The target is the LysR family transcriptional regulator substrate-binding protein from Sporolactobacillus inulinus.

Target sequence: TELPVIIFLSFRYPFLHNYTASTTRGELDCGFVNKLEIKSFQITSLKKDRILCIVSPQSKLYHQKTVSFDQLRKQPFIMPAFGGNHEVKQLLAAHNCKPEIRFELMEENAILAMVRNHLGISILPELVLPDQIAPLKAIPFSEESFRTIGLATRIPPSPAAKCFAEITKELIAEFA

Starting minibinder: MTLREKLAFAALYLIETVWKHGGEGAVRFHSDGSVEIRTVSARGRRRTSRFQLTAEDLAEIER

Structure prediction before any mutation:
Amino acid sequence: TELPVIIFLSFRYPFLHNYTASTTRGELDCGFVNKLEIKSFQITSLKKDRILCIVSPQSKLYHQKTVSFDQLRKQPFIMPAFGGNHEVKQLLAAHNCKPEIRFELMEENAILAMVRNHLGISILPELVLPDQIAPLKAIPFSEESFRTIGLATRIPPSPAAKCFAEITKELIAEFA
Amino acid sequence: MTLREKLAFAALYLIETVWKHGGEGAVRFHSDGSVEIRTVSARGRRRTSRFQLTAEDLAEIER
């Protein structure tokens, strides 16, 4: 039940300054990244994953077909602190949006529970959401908002890494 | 399990960990056919899983 792993690159932990990219003897082949440029690796964009606004039925945004980033202002906000935290912070900064951060949580289920209890609204990638979040709604933004799922492979990739990358691309395409 | 199925499970496991649950994940391929999957959870917990590709799997990869 043991499986070998390649040291991977993740945008979520760049601030830890501990990229475990294998610089030793070609042991690192590929890993999943949030489309960052990384030297000596090719980054392949695999999928765009929408980032959605999560609201409860008591929110005045609940019945809207789309929300704008301006509408997040002055709303109590629950900030994701997990893999999407970097992307959410960058997205908010790109739209000059500074919501009132009331809580910061590391787990999507906890975030959904807090939204359900009217403690604020949040933003989560669509891929992170369970199949059913009723009575909550995940509302798309009127502005373009997505994260890019990327695959980093060493240049040049080993035969095994090439095969893995091809299969990964096929799997991601099936999610589309 | 076929080679494709083994690699697909590794890919899906990493996708779930990294993109659905906010962790880190990567795969390392050794020349002897061993495959290592390393994950770090959103809370920083590290896990390593390993499996072995058969000689037939390795031959298929080299084709």
């Amino acid at each position: 039940t043991e499986l070998p792993v390649i040291i991977f690159l993740s945008f979520r932990y760049p601030f830890l300054h501990n990229y475990t990219a294998s610089t030793t003897r070609g042991e690192l082949d590929c890993g999943f990244v949030n489309k960052l440029e990384i030297k000596s690796f090719q980054i392949t964009s695999l999928k765009k994953d929408r980032i959605l606004c999560i609201v409860s039925p008591q929110s005045k945004l609940y019945h809207q077909k789309t929300v704008s980033f301006d509408q997040l202002r002055k709303q109590p906000f629950i900030m994701p602190a997990f893999g999407g935290n970097h992307e959410v912070k960058q997205l908010l900064a790109a739209h000059n949006c500074k919501p009132e951060i009331r809580f910061e949580l590391m787990e999507e289920n906890a975030i959904l529970a807090m939204v359900r209890n009217h403690l604020g609204i949040s933003i989560l990638p669509e891929l992170v959401l369970p199949d059913q979040i009723a009575p909550l709604k995940a509302i798309p933004f009127s502005e373009e908002s997505f994260r890019t799922i990327g695959l980093a492979t060493r240049i040049p990739p080993s035969p095994a890494a090439k095969c893995f990358a091809e299969i990964t691309k096929e799997l991601i395409a099936e999610f589309a | 399990m076929t080679l494709r199925e083994k690699l697909a499970f590794a890919a899906l496991y990493l996708i779930e960990t990294v993109w659905k649950h906010g962790g880190e994940g990567a795969v390392r391929f050794h020349s002897d056919g061993s495959v290592e999957i390393r994950t770090v959870s959103a809370r920083g917990r590290r896990r390593t899983s390993r499996f072995q590709l058969t000689a037939e799997d390795l031959a298929e990869i080299e084709r």

All structures and binding outcomes here are computed predictions, not measurements.

Round 1. Binder A11 packs on target F164 and T168, W19 on target L127 and I149, A26 grazes target C30 and G31, and S49 has no steady contact. Could the edits A11Y, W19F, A26I and S49M boost binding?

Prediction: No, they likely reduce it, and the starting design remains the incumbent, the best so far. No reliable pose emerges. Tyrosine may be too bulky for alanine's place against the target helix.

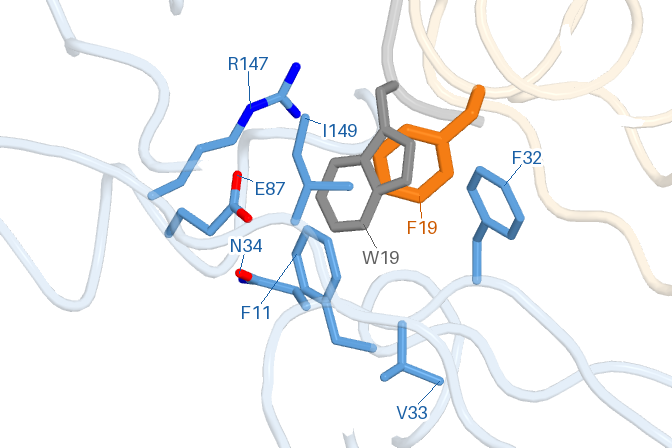
W19F laid onto the earlier pose near target F32, R147 and I149, with the old side chain gray, the new orange and target residues blue. Only one of the repeated predictions is pictured each time, with dashes for its possible hydrogen bonds; the text goes by what most predictions agree on, which may be fewer bonds.

Round 2. Binder W19 rests on target L127 and I149, G22 hydrogen-bonds to the backbone of target G83, R43 packs on target M106, and H21 is free. After W19F, H21K, G22N and R43N, does binding go down?

Prediction: No, it goes up, and this variant becomes the incumbent. The pose shifts. F19 adds target F32, I172 and a backbone hydrogen bond to R147, while N22 packs on target F82 and V128 and hydrogen-bonds to R147. K21 and N43 barely reach the target. The smaller ring and new amide may fit better together, though W19F also featured in round 1.

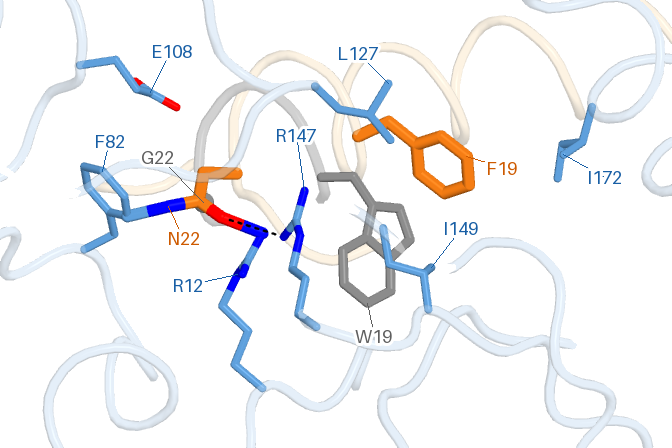
W19F and G22N near target F82, R147 and I149.

Round 3. Binder K20 skims target E108 and L127 to L129, while H30 and R38 make no lasting contact. Does a variant with K20L, H30N and R38Y bind better or worse than the incumbent?

Prediction: Neither, it is about the same, so the incumbent stays. L20 still only skims the target and N30 is free. Y38 packs on target L28 without evident benefit.

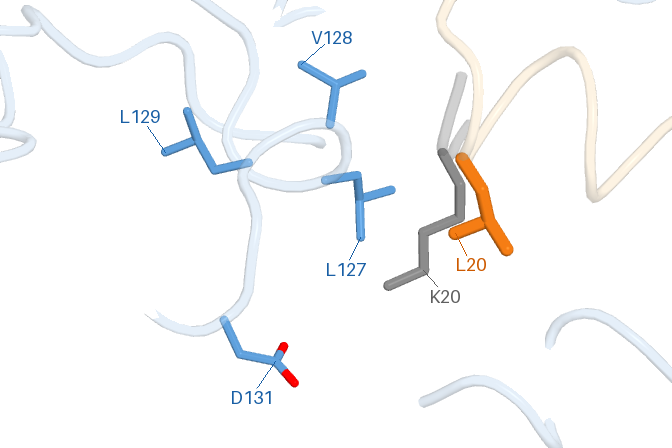
K20L near target L127, V128 and L129.

Round 4. Binder L14 packs on target F32 and F164, A26 brushes target L28, C30 and G31, and E62 brushes target P159. How do L14P, A26R and E62Y affect the bound state?

Prediction: It is destabilised, and the edits are dropped. Y62 packs on target P159, but the pose moves and P14 loses target F164. Proline, lacking a backbone NH, probably disturbs the binder's first helix.

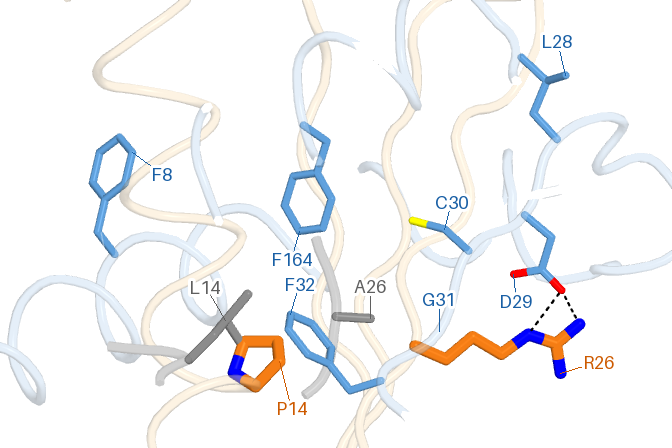
A26R and L14P near target C30, F32 and F164.

Round 5. Binder A8 grazes target I167 and L171, A11 packs on target F164 and T168, L12 on target L171 and V18 on target F32. Could A8M, A11L, L12I and V18M strengthen binding?

Prediction: No, they likely weaken it greatly, leaving no dependable pose. All are hydrophobic, so shape is the likelier problem, with position 11 again enlarged.

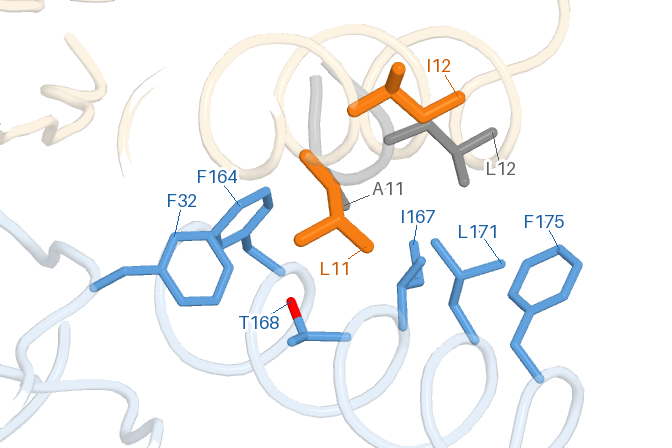
A11L and L12I near target F164, T168 and L171.

Round 6. Binder L7 packs on target C163 and I167, A11 on target F164 and T168, and K21 brushes target E108. Binder F29 contacts target D29, A160, A161 and F164. Does binding fall after L7V, A11I, K21R and F29M?

Prediction: Yes, steeply, and the binder finds no settled pose. Each larger residue at 11 has accompanied this result, suggesting little room there, although other edits always came along.

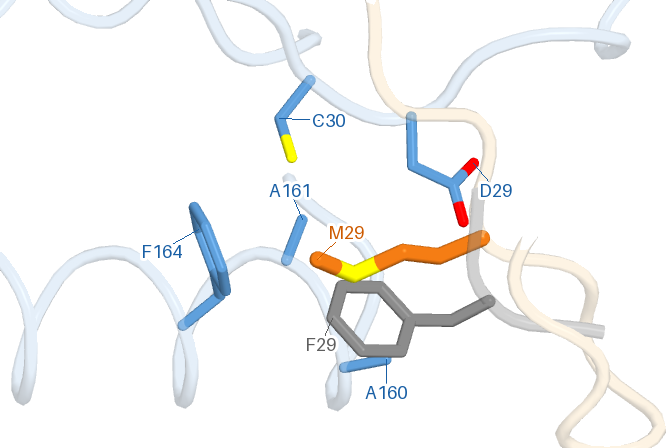
F29M near target A160, A161 and F164.

Round 7. Binder L14 packs on target F32 and F164, and N22 contacts target F82, V128 and R147. Binder V27 pairs with the target backbone at D29 and C30 and packs on F164, while R28 forms a salt bridge with target E27. Is binding better or worse with L14V, N22A, V27Q and R28H?

Prediction: Far worse, with no reliable pose. Losing an amide's hydrogen bond, weakening a salt bridge and putting polar glutamine against a phenyl ring could each contribute.

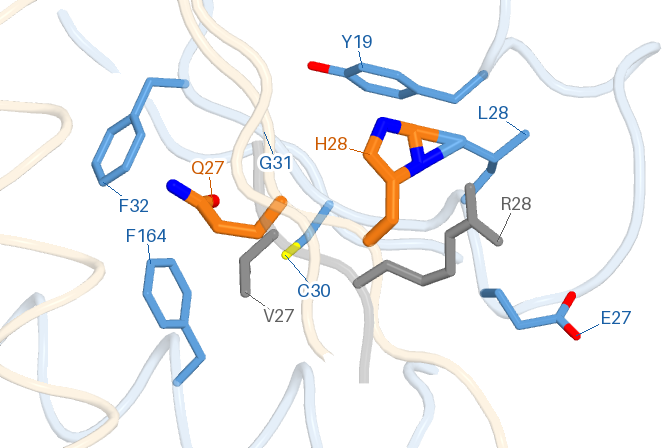
R28H and V27Q near target E27, C30 and F164.

Round 8. Binder I15 packs on target F32, I172 and F175, E24 grazes target F8, L9 and F15, and S49 is free. What do I15L, E24Q and S49D do to the bound state?

Prediction: It is greatly stabilised, and this variant becomes the incumbent. L15 keeps the same partners, while Q24 and D49 have no steady contact. In the shifted pose, binder L7 gains target F164, and F19 trades target L127 and I172 for packing on V33 and R147. Leucine suits helices better than isoleucine and may seat this one better, but no edit is isolated.

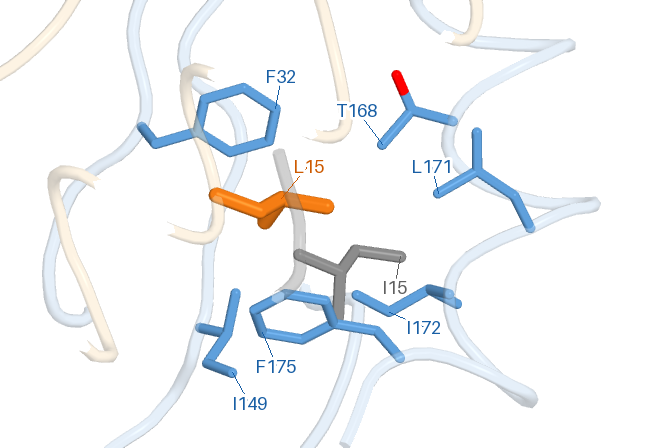
I15L near target F32, I172 and F175.

Round 9. Binder N22 now packs on target F82 and hydrogen-bonds to E108, G25 pairs with the backbone of target F32, and H30 and D49 are free. Could N22H, G25A, H30D and D49T boost binding?

Prediction: No, they likely reduce it. H22 keeps asparagine's partners and adds target V128, but A25 loses the backbone bond. Its methyl may obstruct the close approach that glycine allows.

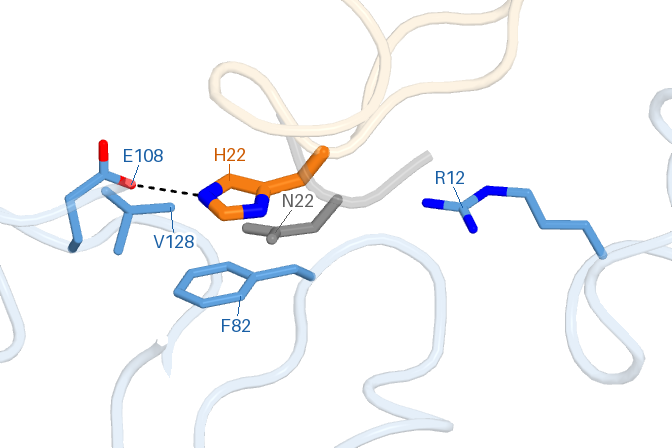
N22H near target F82, E108 and V128.

Round 10. Binder F19 packs on target F32, V33, R147 and I149, E16 brushes target F175, A26 brushes target C30 and G31, and F51 is free. After E16W, F19V, A26H and F51V, does binding go down?

Prediction: Yes, sharply. The pose shifts, H26 reaches target I7, and V19 lies on target L127, I149 and F175, away from F32 and V33. Valine is probably too short to replace the ring.

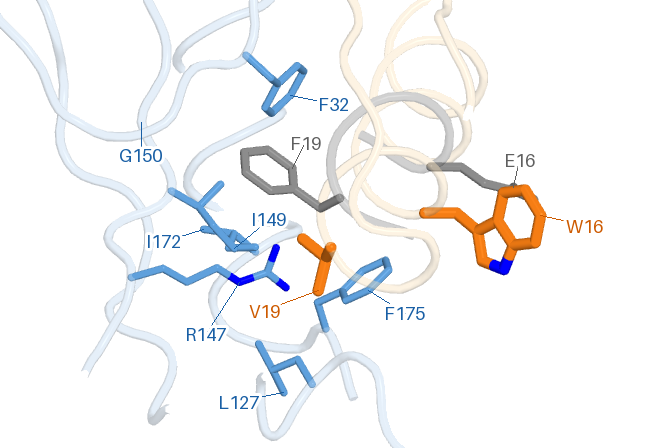
F19V and E16W near target F32, I149 and F175.

Round 11. Binder L7 packs on target C163, F164 and I167, while F9, Y13 and R47 have no steady partner. Would L7H, F9I, Y13L and R47Q bind better or worse than the incumbent?

Prediction: Much worse, and no pose is trustworthy. Polar histidine likely suits that greasy patch poorly, though the other edits might disturb the binder's fold.

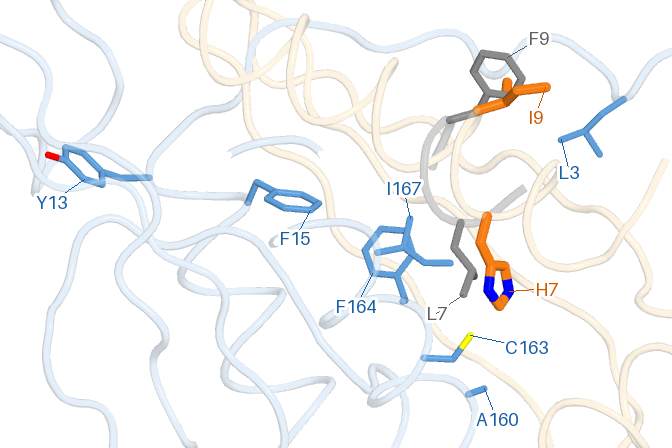
L7H and F9I near target C163, F164 and I167.

Round 12. Binder V27 pairs with target C30 and packs on F164, R28 skims target E27 to D29, I61 packs on target P159 and A160, and H30 is free. How does the bound state respond to V27H, R28E, H30L and I61F?

Prediction: It is strongly destabilised, with no clear pose. Glutamate at 28 may be repelled by acidic target E27 and D29, and position 27 again turns polar.

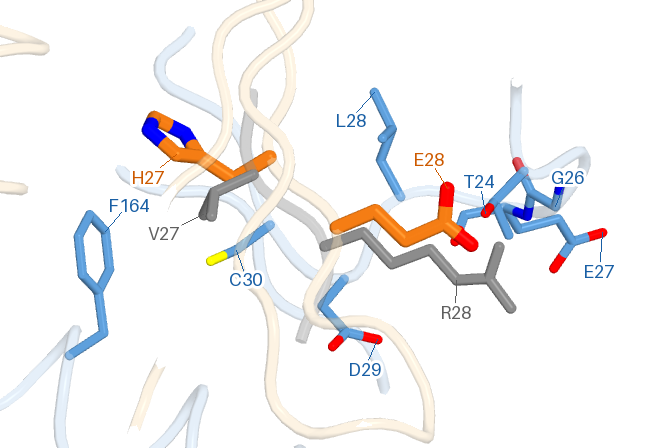
R28E and V27H laid onto the earlier pose near target E27, D29 and C30.

Round 13. Binder K20 now packs on target L127, F175 and A176 and hydrogen-bonds to the A176 backbone. Binder N22 contacts target F82 and E108, and E16 grazes target F175. Could E16H, K20L and N22K tighten binding?

Prediction: No, they likely loosen it greatly. K22 forms a salt bridge with target E108, but the pose moves and L20 keeps only target L127. K20L seemed harmless in round 3, when lysine barely reached the target; now it removes a hydrogen bond.

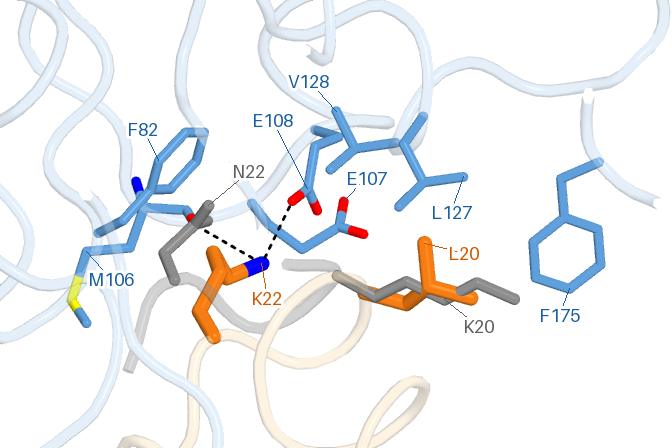
N22K and K20L near target E108, L127 and F175.

Round 14. Binder F19 rests on target F32, V33, R147 and I149, N22 on target F82 and E108, and V27 on target C30 and F164, while D49 is free. Does binding drop with F19W, N22G, V27I and D49S?

Prediction: Yes, by a lot. I27 keeps valine's contacts, but G22 loses its hold and W19 leaves target F32, V33 and R147. Undoing these round 2 edits supports their joint value.

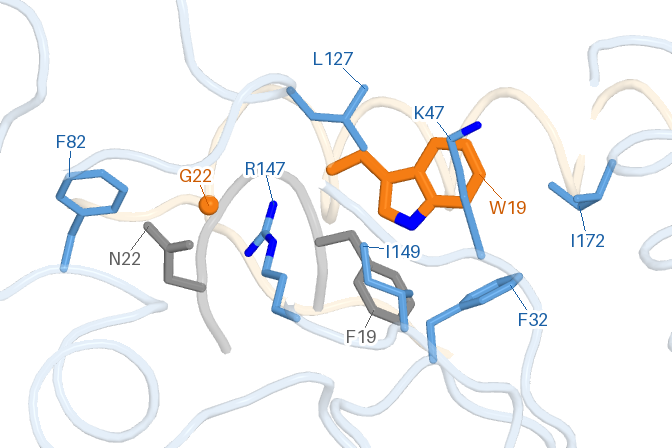
F19W and N22G near target F32, F82 and R147.

Round 15. Binder L7 lies on target C163, F164 and I167, A26 grazes target C30 and G31, and I61 packs on target P159 and A160. Is binding better or worse with L7E, A26L and I61L?

Prediction: Far worse, with no stable pose. Burying glutamate's charge against nonpolar side chains is the likeliest cost.

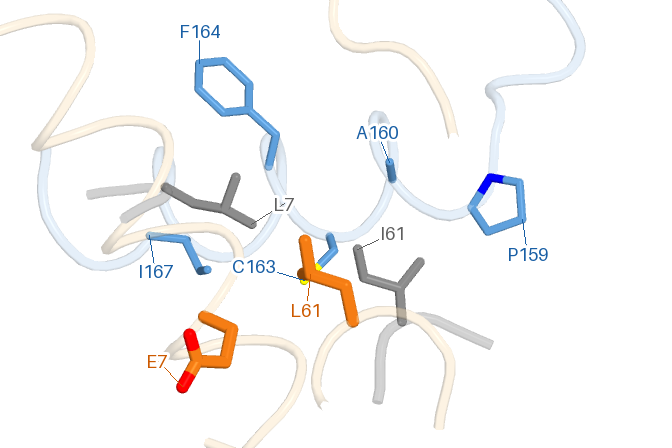
L7E and I61L laid onto the earlier pose near target P159, C163 and I167.

Round 16. Binder L15 packs on target F32, I172 and F175, and I61 on target P159 and A160. Binder A26 brushes target C30 and G31, and R47 is free. How would you characterise the bound state after L15Y, A26H, R47M and I61Y?

Prediction: It is heavily destabilised. Y15 and Y61 keep their partners and H26 reaches target L28, but binder F19 stops packing on target V33 and R147. The added bulk may lever the helix out of place.

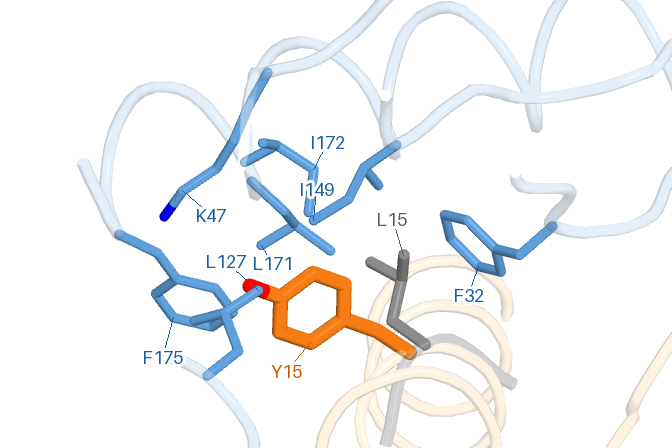
L15Y near target F32, I172 and F175.

Round 17. Binder L7 sits on target C163, F164 and I167, L15 on target F32, I172 and F175, and R28 skims target E27 to D29. Could L7R, L15R and R28T boost binding?

Prediction: No, they likely cut it severely, and no convincing pose remains. Long, charged arginines probably cannot settle into these hydrophobic sites.

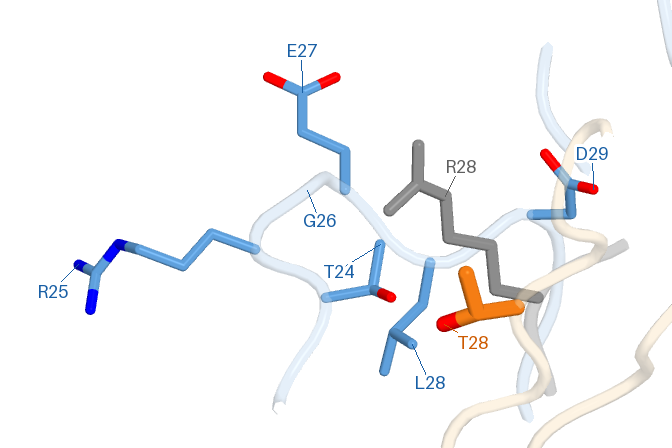
R28T laid onto the earlier pose near target E27, L28 and D29.

Round 18. Binder L12 packs on target L171, K20 holds target L127, F175 and A176, R28 skims target E27 to D29, and K6 is free. After K6T, L12K, K20F and R28N, does binding decline?

Prediction: Yes, steeply. K12 still touches target L171 and N28 hydrogen-bonds to the target backbone, but F20 loses target A176 and binder F19 leaves target F32 and V33. The new bonds apparently cannot offset these losses.

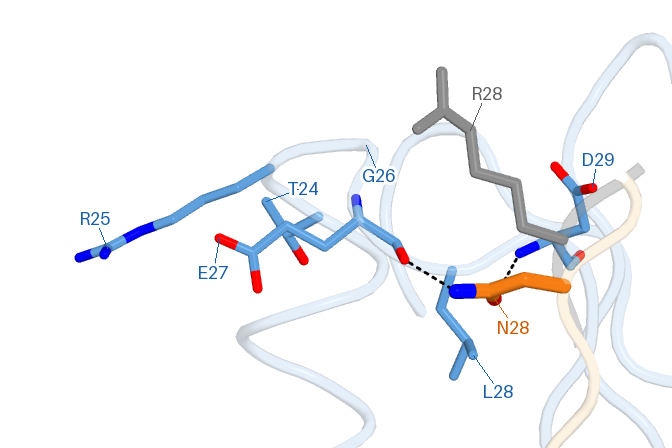
R28N near target E27, L28 and D29.

Round 19. Binder L3 grazes target C163, L14 packs on target F32, F19 on target F32, V33, R147 and I149, and F29 on target C30, A160, A161 and F164. Does a variant with L3M, L14V, F19I and F29Q bind better or worse?

Prediction: Much worse. M3 packs on target C163 and V14 keeps target F32, but I19 leaves target F32 and V33. Q29 hydrogen-bonds to target S158 and A160 while losing F164. Both phenyl rings probably supply packing that their replacements cannot.

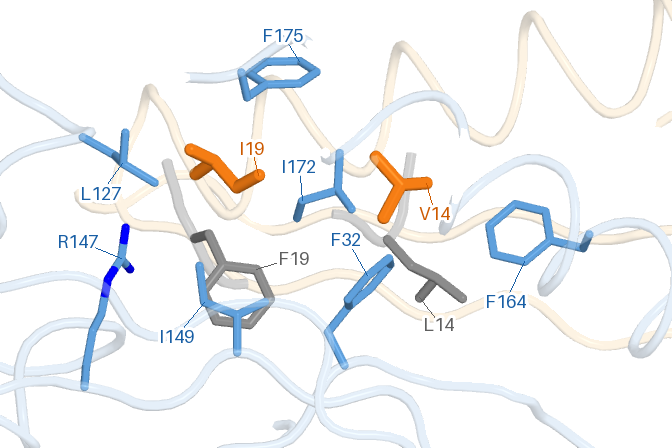
F19I and L14V near target F32, I149 and F164.

The best design comes from round 8. It carries I15L, W19F, H21K, G22N, E24Q, R43N and S49D, and is predicted to bind far better than the start.

Final sequence: MTLREKLAFAALYLLETVFKKNGQGAVRFHSDGSVEIRTVSANGRRRTDRFQLTAEDLAEIER

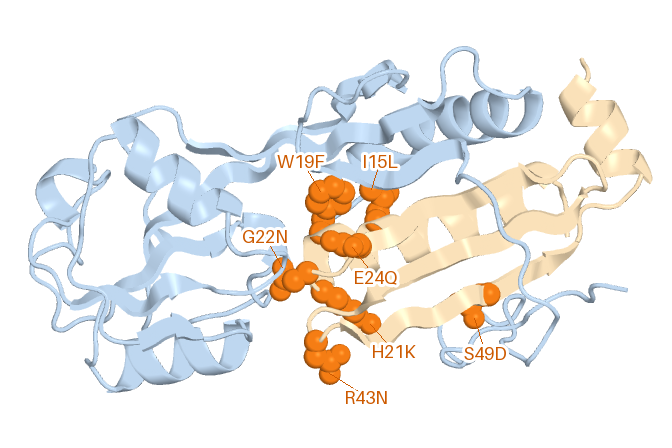
The final complex, with the target pale blue, the binder pale orange and side chains that differ from the start as orange spheres.

Since edits always came in groups, preferences at single positions are inferences. The predictions favor a hydrophobic helix face against target F32 and C163 to F175: leucines at binder 7, 12, 14 and 15, a small alanine at 11, valine at 18 and phenylalanine at 19. Polar contacts flank it, with binder R4 forming a salt bridge to target E170, K20 bonding to the backbone of target A176, and N22 to target E108.

They also favor a binder strand paired with target C30 and F32 through V27 and G25, with binder F29 covering target A160, A161 and F164, and I61 resting on target P159 and A160. They disfavor polar or charged residues at binder 7, 27 and 29, charge at 15, extra bulk at 11, 15 and 25, proline in the first helix, and aliphatic residues or tryptophan at 19. New contacts rarely improve predicted binding when they displace this core.